How can a small protein hold on to a surface where oily and charged groups lie side by side? This site on a thioredoxin domain-containing protein from Sphingomonas mixes tryptophan, alanine and proline with several arginines and stretches of exposed loop backbone. A binder has to cover nonpolar surface while making up for the water it strips from polar groups.

Target sequence: MRRYRTLIAGALLLTGAAPAEPARYPPRSILLFVASWCAPCHGELRQLPAIAAGAGAYRVLVVPIDRGRATDAMLRAVPAEQLWRPDMERLTELRGDLLAKTAGLPFSVAIGGDGRACAMHRGGMTAASARAMRVECEG

Starting minibinder, 94 residues: SEEKEELKAFLERMLEELKEKLAGASPEERLKIIREYAEKIQRRFSEYLDKLDPDDAEEKILEFYEDNPNAVMYFDDDDPVYNSELIELLESLE

Modelled complex:
Amino acid sequence: MRRYRTLIAGALLLTGAAPAEPARYPPRSILLFVASWCAPCHGELRQLPAIAAGAGAYRVLVVPIDRGRATDAMLRAVPAEQLWRPDMERLTELRGDLLAKTAGLPFSVAIGGDGRACAMHRGGMTAASARAMRVECEG
Amino acid sequence: SEEKEELKAFLERMLEELKEKLAGASPEERLKIIREYAEKIQRRFSEYLDKLDPDDAEEKILEFYEDNPNAVMYFDDDDPVYNSELIELLESLE
Repeated sequence: MRRYRTLIAGALLLTGAAPAEPARYPPRSILLFVASWCAPCHGELRQLPAIAAGAGAYRVLVVPIDRGRATDAMLRAVPAEQLWRPDMERLTELRGDLLAKTAGLPFSVAIGGDGRACAMHRGGMTAASARAMRVECEG
Repeated sequence: SEEKEELKAFLERMLEELKEKLAGASPEERLKIIREYAEKIQRRFSEYLDKLDPDDAEEKILEFYEDNPNAVMYFDDDDPVYNSELIELLESLE
């Protein structure tokens, strides 16, 4: 994962004395990467309400990495506010960054308050593992 | 089916090519090569599923993986039958 302790991608704003890299990902979220070809991802999404409960104040966002009719069907029950469908440019960035640490799914990344990855989980997410990821990022 | 057999043949070719490329690769190159082949395989799986009834995708991909466990492109810590040779190779790297 590329680190931005010092600036700048895009229109980074230097506000007074606080140079900061832009928030790369939604703060306080758990990104749940999925694909239609990932058999356990289908079961994971059936547990989305429990995963979200375990995540607490962290927002769970389902992020498909493929496209197609099977993808659309898998995502049918995911509430729109929990769905982040990247366009091709954004998916390329994700593959070069967060997804660079895996060749497989299910895979999840927790994003801290600074908009940067603070925890990762290989395998299916559960309420317990979502809580553990949030705690890891908070502590 | 013919689509299933074509997918199986594709995967066999991809795994053979991957092994050949890894044999000549430095440690720094190995992860990049593995990810490139994983992406090729993932795109091919998506194409296969696009030919099916979308409501059957989970069932059909599970059937494929049961018959071809080395083709699995996902982690399953509780069921190693679903781990692919590719995923296991990646997990063995630093």

All structures and changes in binding described here are computed predictions, unchecked by experiment. Each round mutates the current lead, the best design so far, and is judged against it.

## Round 1

What happens with E39→M in binder helix 2 and E58→Y in helix 3?

The pair is predicted to be strongly deleterious. In the starting design, binder E39 only grazes target R95, while E58 rests against target H42 and forms a salt bridge with target R46. The variant yields no reliable model of the complex. Losing the charge that pairs with R46 may matter, but the mutations cannot be judged separately.

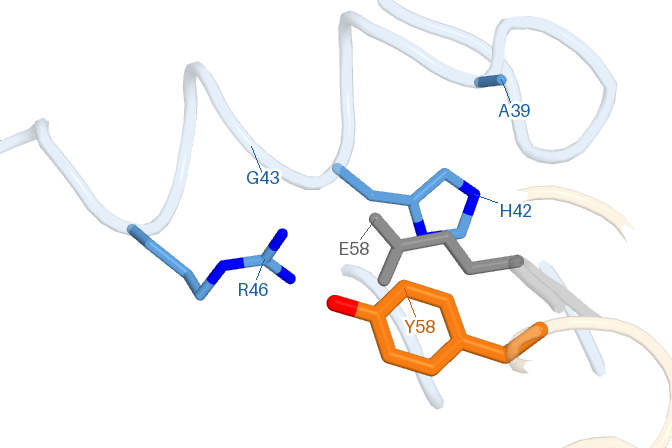
E58→Y on the earlier pose near target H42 and R46, with the old side chain gray, the new one orange and target residues blue. Only one of the repeated predictions is pictured each time, with dashes for its possible hydrogen bonds; the text goes by what most predictions agree on, which may be fewer bonds.

## Round 2

How does L49→F, in helix 2, fare alone?

It is predicted to be highly deleterious. Binder L49 nestles against target S36 and W37, and with phenylalanine there the binder cannot be placed with confidence. Both residues are hydrophobic, so the ring's size or shape is the likely difficulty.

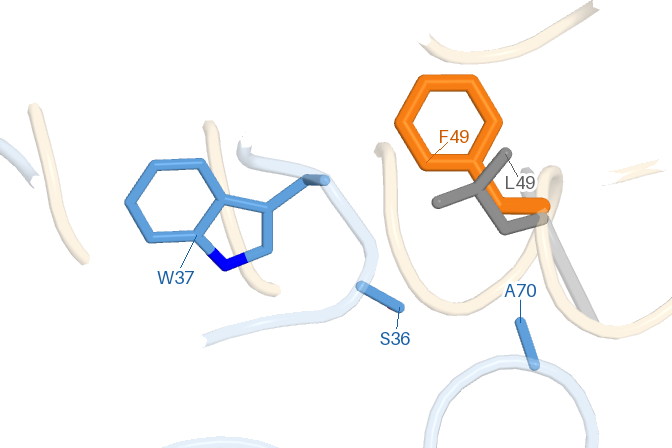
L49→F on the earlier pose, beside target S36, W37 and A70.

## Round 3

What if helix 3 takes both E58→Y and I61→G?

The predicted effect is severely deleterious, and no dependable pose emerges. Besides removing the charge that meets target R46, this variant deletes the side chain lying against target W37 and A39. Glycine also tends to destabilize helices, which could add to the cost.

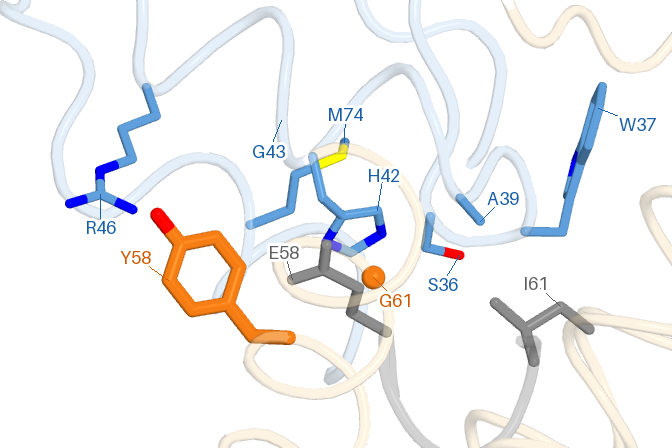
E58→Y and I61→G with target W37, A39, H42 and R46.

## Round 4

What does D50→F do in helix 2?

This mutation is predicted to be strongly deleterious. Binder D50 hydrogen bonds to target R69 through its own backbone, while its side chain reaches the backbone of that arginine. Phenylalanine cannot supply the side-chain bond, a plausible cause, although there is no trustworthy structure of the variant to inspect.

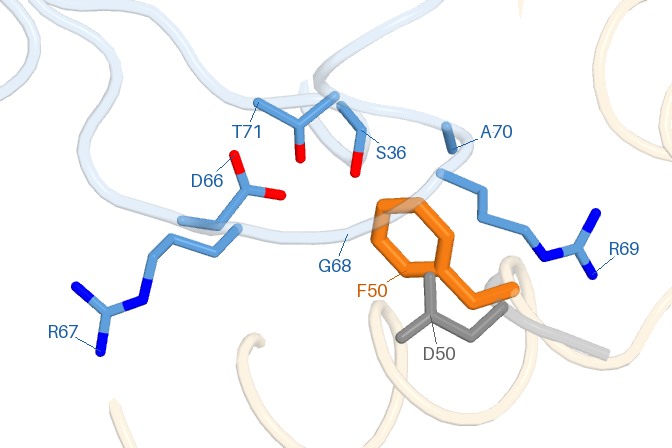
D50→F on the earlier pose, near target D66, G68 and R69.

## Round 5

How does helix 3 respond to E58→M with I61→K?

Together they are predicted to be very deleterious, leaving the binder's placement uncertain. Methionine cannot keep the salt bridge to target R46, and lysine brings a charge to the nonpolar contact with target W37 and A39. Either could be responsible.

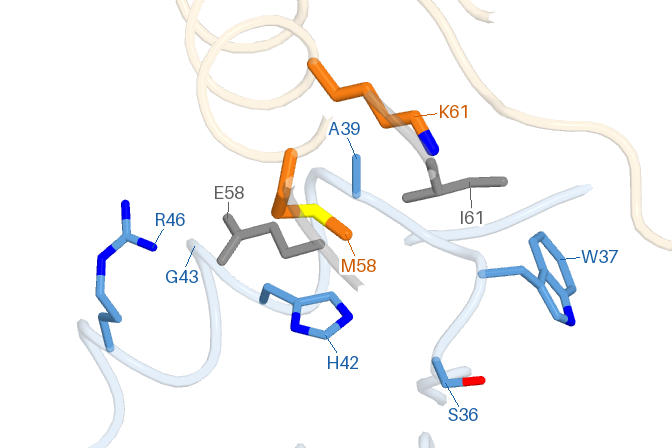
E58→M and I61→K among target W37, A39, H42 and R46.

## Round 6

What comes of Q42→S in helix 2?

The change is predicted to be deleterious. Binder Q42 lies against target W37 and hydrogen bonds to the backbone of target A103. Serine still touches the tryptophan but loses the bond, probably because it is too short. New packing of binder L31 and F75 against target A103 apparently does not compensate.

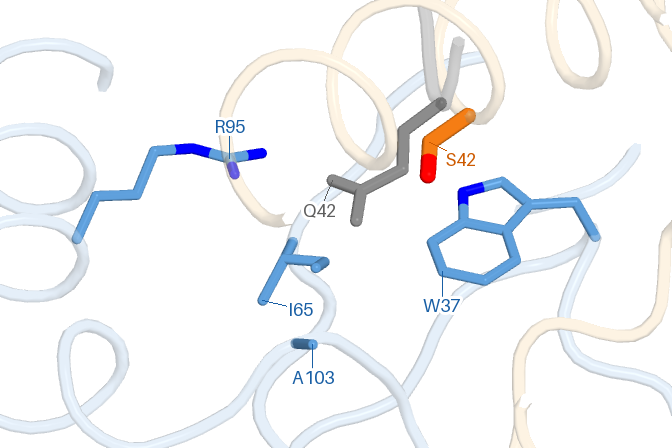
Q42→S with target W37, I65, R95 and A103.

## Round 7

And if helix 3 receives E58→H and I61→Y?

A deleterious effect is predicted. Binder H58 gains a hydrogen bond to target H42 but gives up the salt bridge to target R46, and Y61 touches target H42 as well as W37 and A39. The binder shifts: its L62 moves from target A39 to H42 and R46, and its Y65 leaves target W37 and A39 for G43. The larger ring at position 61 may gain contact at its neighbors' expense.

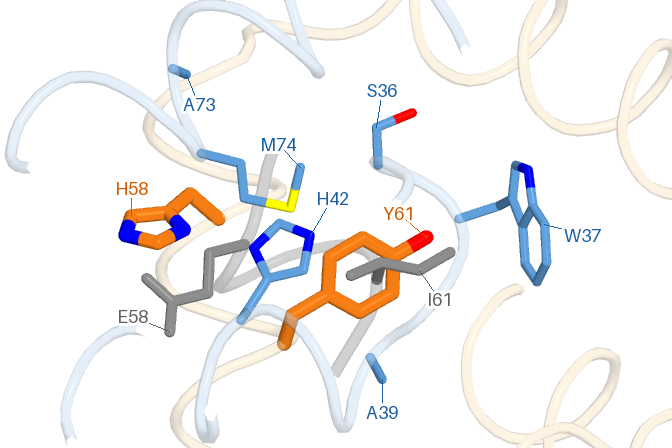
I61→Y and E58→H near target W37, A39 and H42, with the old binder laid onto the new pose.

## Round 8

What follows from R35→M and L49→R, both in helix 2?

The combination is predicted to be severely deleterious. In the current lead, R35 leans on target A100 and L49 on target S36 and W37; the variant has no convincing bound arrangement. A charged replacement for leucine may suit that spot poorly, though the mutation at position 35 could contribute.

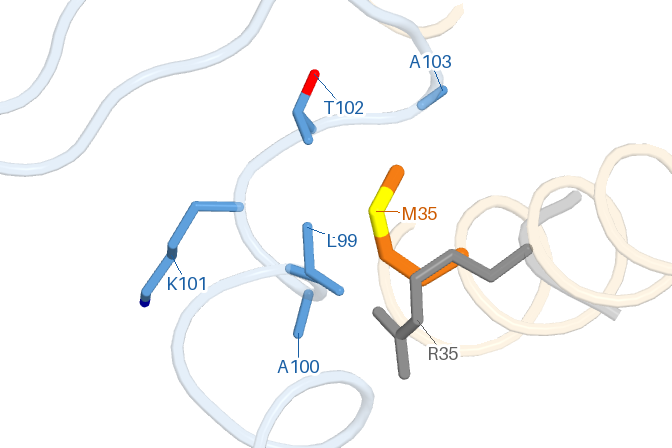
R35→M beside target L99, A100 and K101.

## Round 9

Where do E39→W and Q42→E, in helix 2, take the design?

They are predicted to be deleterious. Binder W39 packs against target R95, which the original glutamate hardly reaches. Binder E42 stays against target W37, hydrogen bonds to it and forms a salt bridge with R95, but lacks glutamine's bond to the backbone of target A103. These mostly favorable-looking contacts do not explain the result.

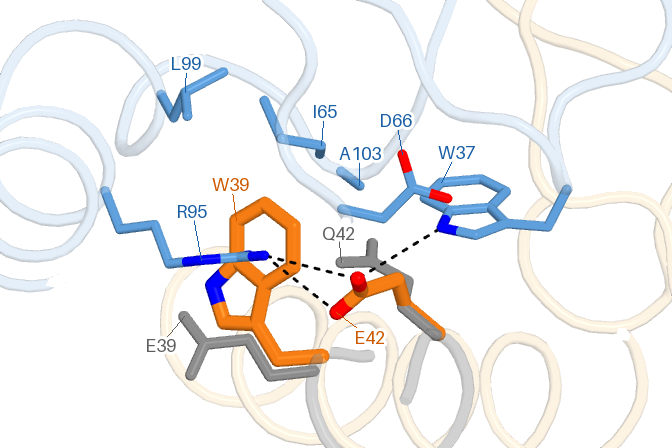
Q42→E and E39→W with target W37, R95 and A103.

## Round 10

What about L49→I in helix 2 with D77→Y in the loop after helix 3?

This pairing is predicted to be deleterious, so the starting design remains the current lead. Binder I49 keeps target W37 but loses S36, and binder S46 no longer hydrogen bonds to target D66. Meanwhile Y77 settles against target R122, which aspartate only brushes, and binder Y74 reaches target W37. Isoleucine's different branching may cost more than the loop gains.

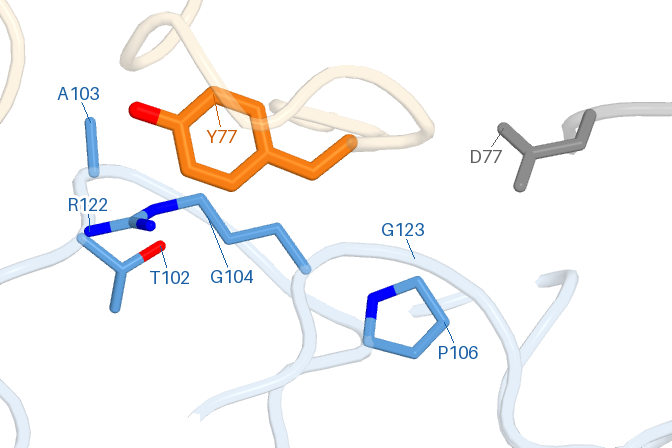
D77→Y near target P106, R122 and G123, with the old binder laid onto the new pose.

## Round 11

How do Y65→H in helix 3 and D77→P in the following loop fare?

The two are predicted to be beneficial, and both carry forward into the current lead. Binder Y65 touches target A39 and hydrogen bonds to the backbone of target W37; H65 instead lies against A39 and P40. Binder D77 scarcely meets target R122, and P77 has no lasting target contact, though proline may stiffen the loop.

As the pose adjusts, binder I34 meets target A103, and binder I61 and L62 reach target H42 while releasing target W37 and A39, respectively. This reseating may underlie the gain, which cannot be assigned to either mutation alone.

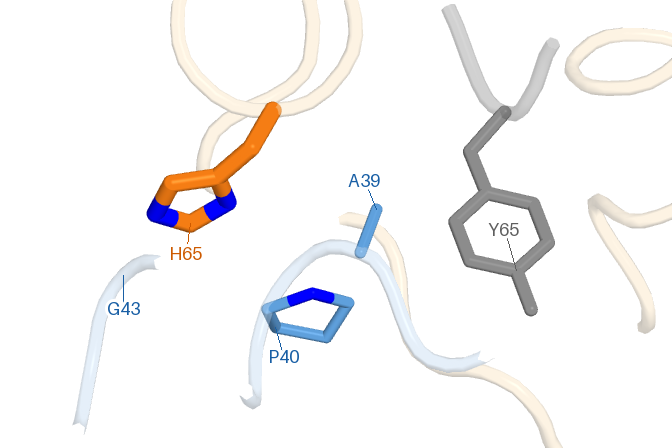
Y65→H beside target A39, P40 and G43, with the old binder laid onto the new pose.

## Round 12

What is the effect of F45→Y in helix 2 plus F64→I in helix 3?

It is predicted to be deleterious. Binder position 45 contacts target W37 with either ring, but I64 does not maintain the contact F64 has with target A39. The binder moves, its I34 leaving target A103 and its I61 and L62 leaving target H42. Those losses may outweigh new contacts from binder I61 to target W37 and binder Y74 to target P40.

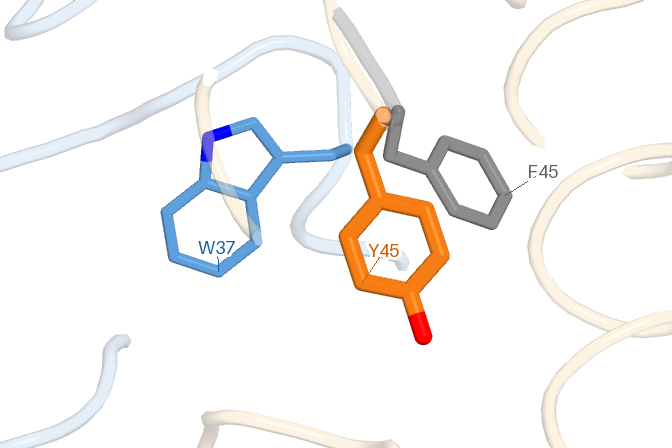
F45→Y next to target W37.

## Round 13

What does Q42→E do by itself?

Here it is predicted to be beneficial, and it joins the current lead. The helix 2 glutamate preserves glutamine's packing against target W37 and adds a salt bridge to target R95, a likely source of the gain. Binder E39 now packs against R95 too, while binder L31 and the backbone of F75 engage target A103. Binder R35 gives up contacts with target R95, T102 and A103.

The same salt bridge appears in round 9, so the loss there may reflect the accompanying E39→W or the earlier pose.

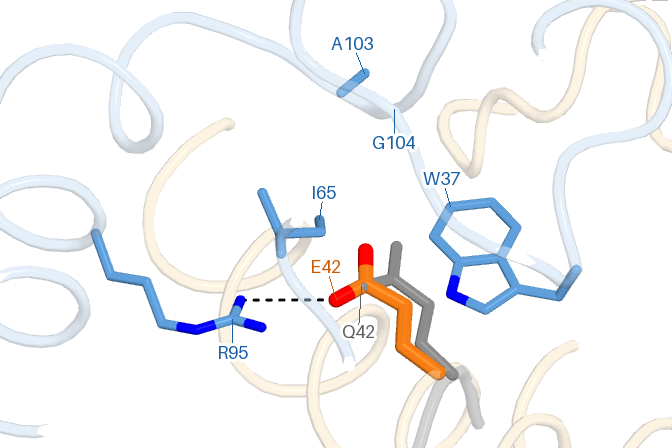
Q42→E among target W37, R95 and A103.

## Round 14

What happens when I61→T in helix 3 accompanies F75→L in the loop?

The outcome is predicted to be strongly deleterious. Binder T61 keeps target A39 but trades H42 for W37. Binder F75 covers target W37 and G104; leucine loses that packing, and its backbone hydrogen bond moves from target A103 to L105. In the altered pose, binder Y74 gains target C38 and P40, but binder L31 loses target K101 and A103, and binder L62 loses target H42. Either smaller side chain may leave the interface underfilled.

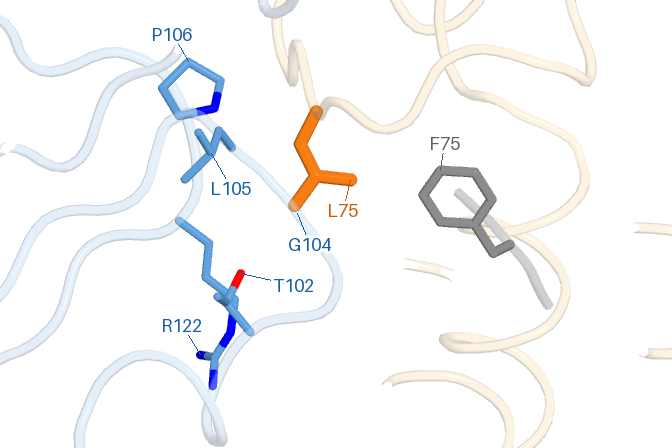
F75→L near target G104, L105 and P106, with the old binder laid onto the new pose.

## Round 15

How do E39→D and K51→A, both in helix 2, compare with the current lead?

They are predicted to be about neutral and are not kept. Binder D39 loses glutamate's packing against target R95 but retains the salt bridge, suggesting that the shorter acid suffices. Binder position 51 hardly reaches target R69 as either lysine or alanine.

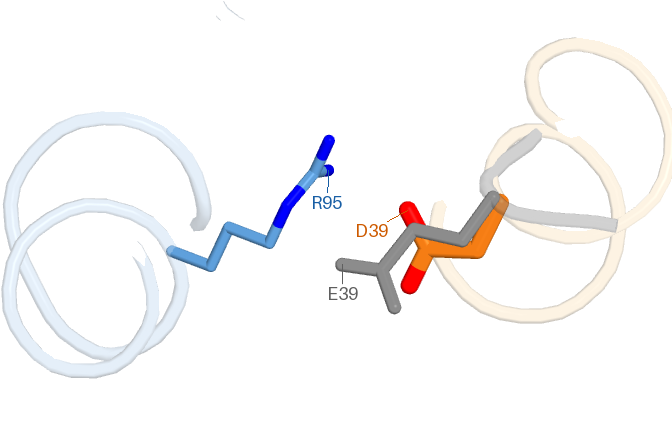
E39→D beside target R95.

## Round 16

What results from L62→T in helix 3 and Y74→H in the loop?

These mutations are predicted to be deleterious. Binder L62 rests on target H42 and R46, which threonine only skims. Binder Y74 spreads across target G104, L105, P106 and R122 and hydrogen bonds to the backbones of P106 and G123, whereas histidine retains just the G104 contact. Binder D79 also loses its salt bridge to target R122, although binder R35 recovers contacts with target R95, T102 and A103. Reduced reach at either mutated position could explain the decline.

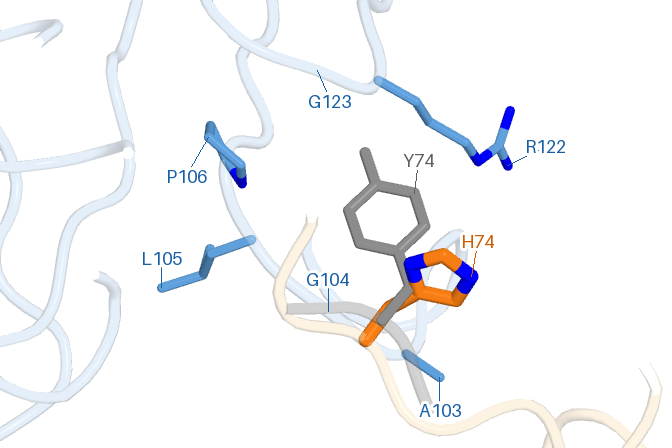
Y74→H with target G104, P106, R122 and G123.

## What does this target want?

The best design is the lead from round 13, carrying Q42→E, Y65→H and D77→P. Together these are predicted to be highly beneficial relative to the start, and the interface is modelled with confidence.

Final sequence: SEEKEELKAFLERMLEELKEKLAGASPEERLKIIREYAEKIERRFSEYLDKLDPDDAEEKILEFHEDNPNAVMYFDPDDPVYNSELIELLESLE

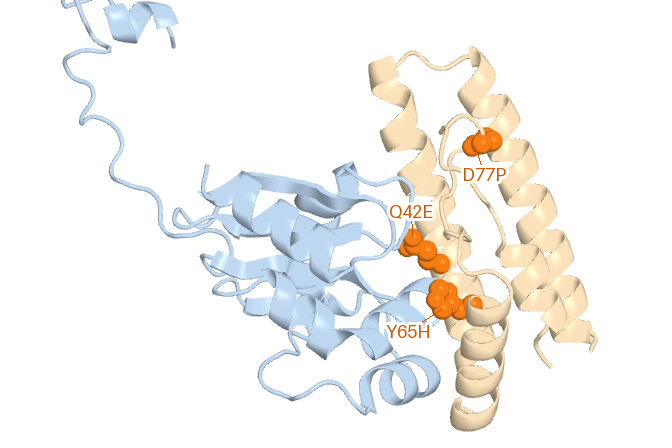
The whole final complex, with the target pale blue, the binder pale orange and side chains that differ from the start as orange spheres.

The predictions favor nonpolar cover for target W37, supplied by binder F45, L49, M73 and F75, with leucine preferred to phenylalanine at position 49. Binder I61, L62, F64 and H65 extend the packing across target A39, P40 and H42. In the binder's loop, M73 and F75 pair with target backbone, while Y74 offers both a broad ring and hydrogen bonding.

Around this core, the models favor acids facing the target's arginines: binder E42 and either acid at position 39 for R95, D50 for the backbone of R69, and the untested D55 and D79 for R76 and R122.

Single mutations argue against phenylalanine at binder positions 49 and 50 and serine at 42. With less certainty, since these changes come in pairs, the predictions also discourage shrinking binder residues 61, 62, 64, 74 or 75, placing a positive charge at 49 or 61, and replacing E58 while it pairs with target R46, as it does in the starting pose.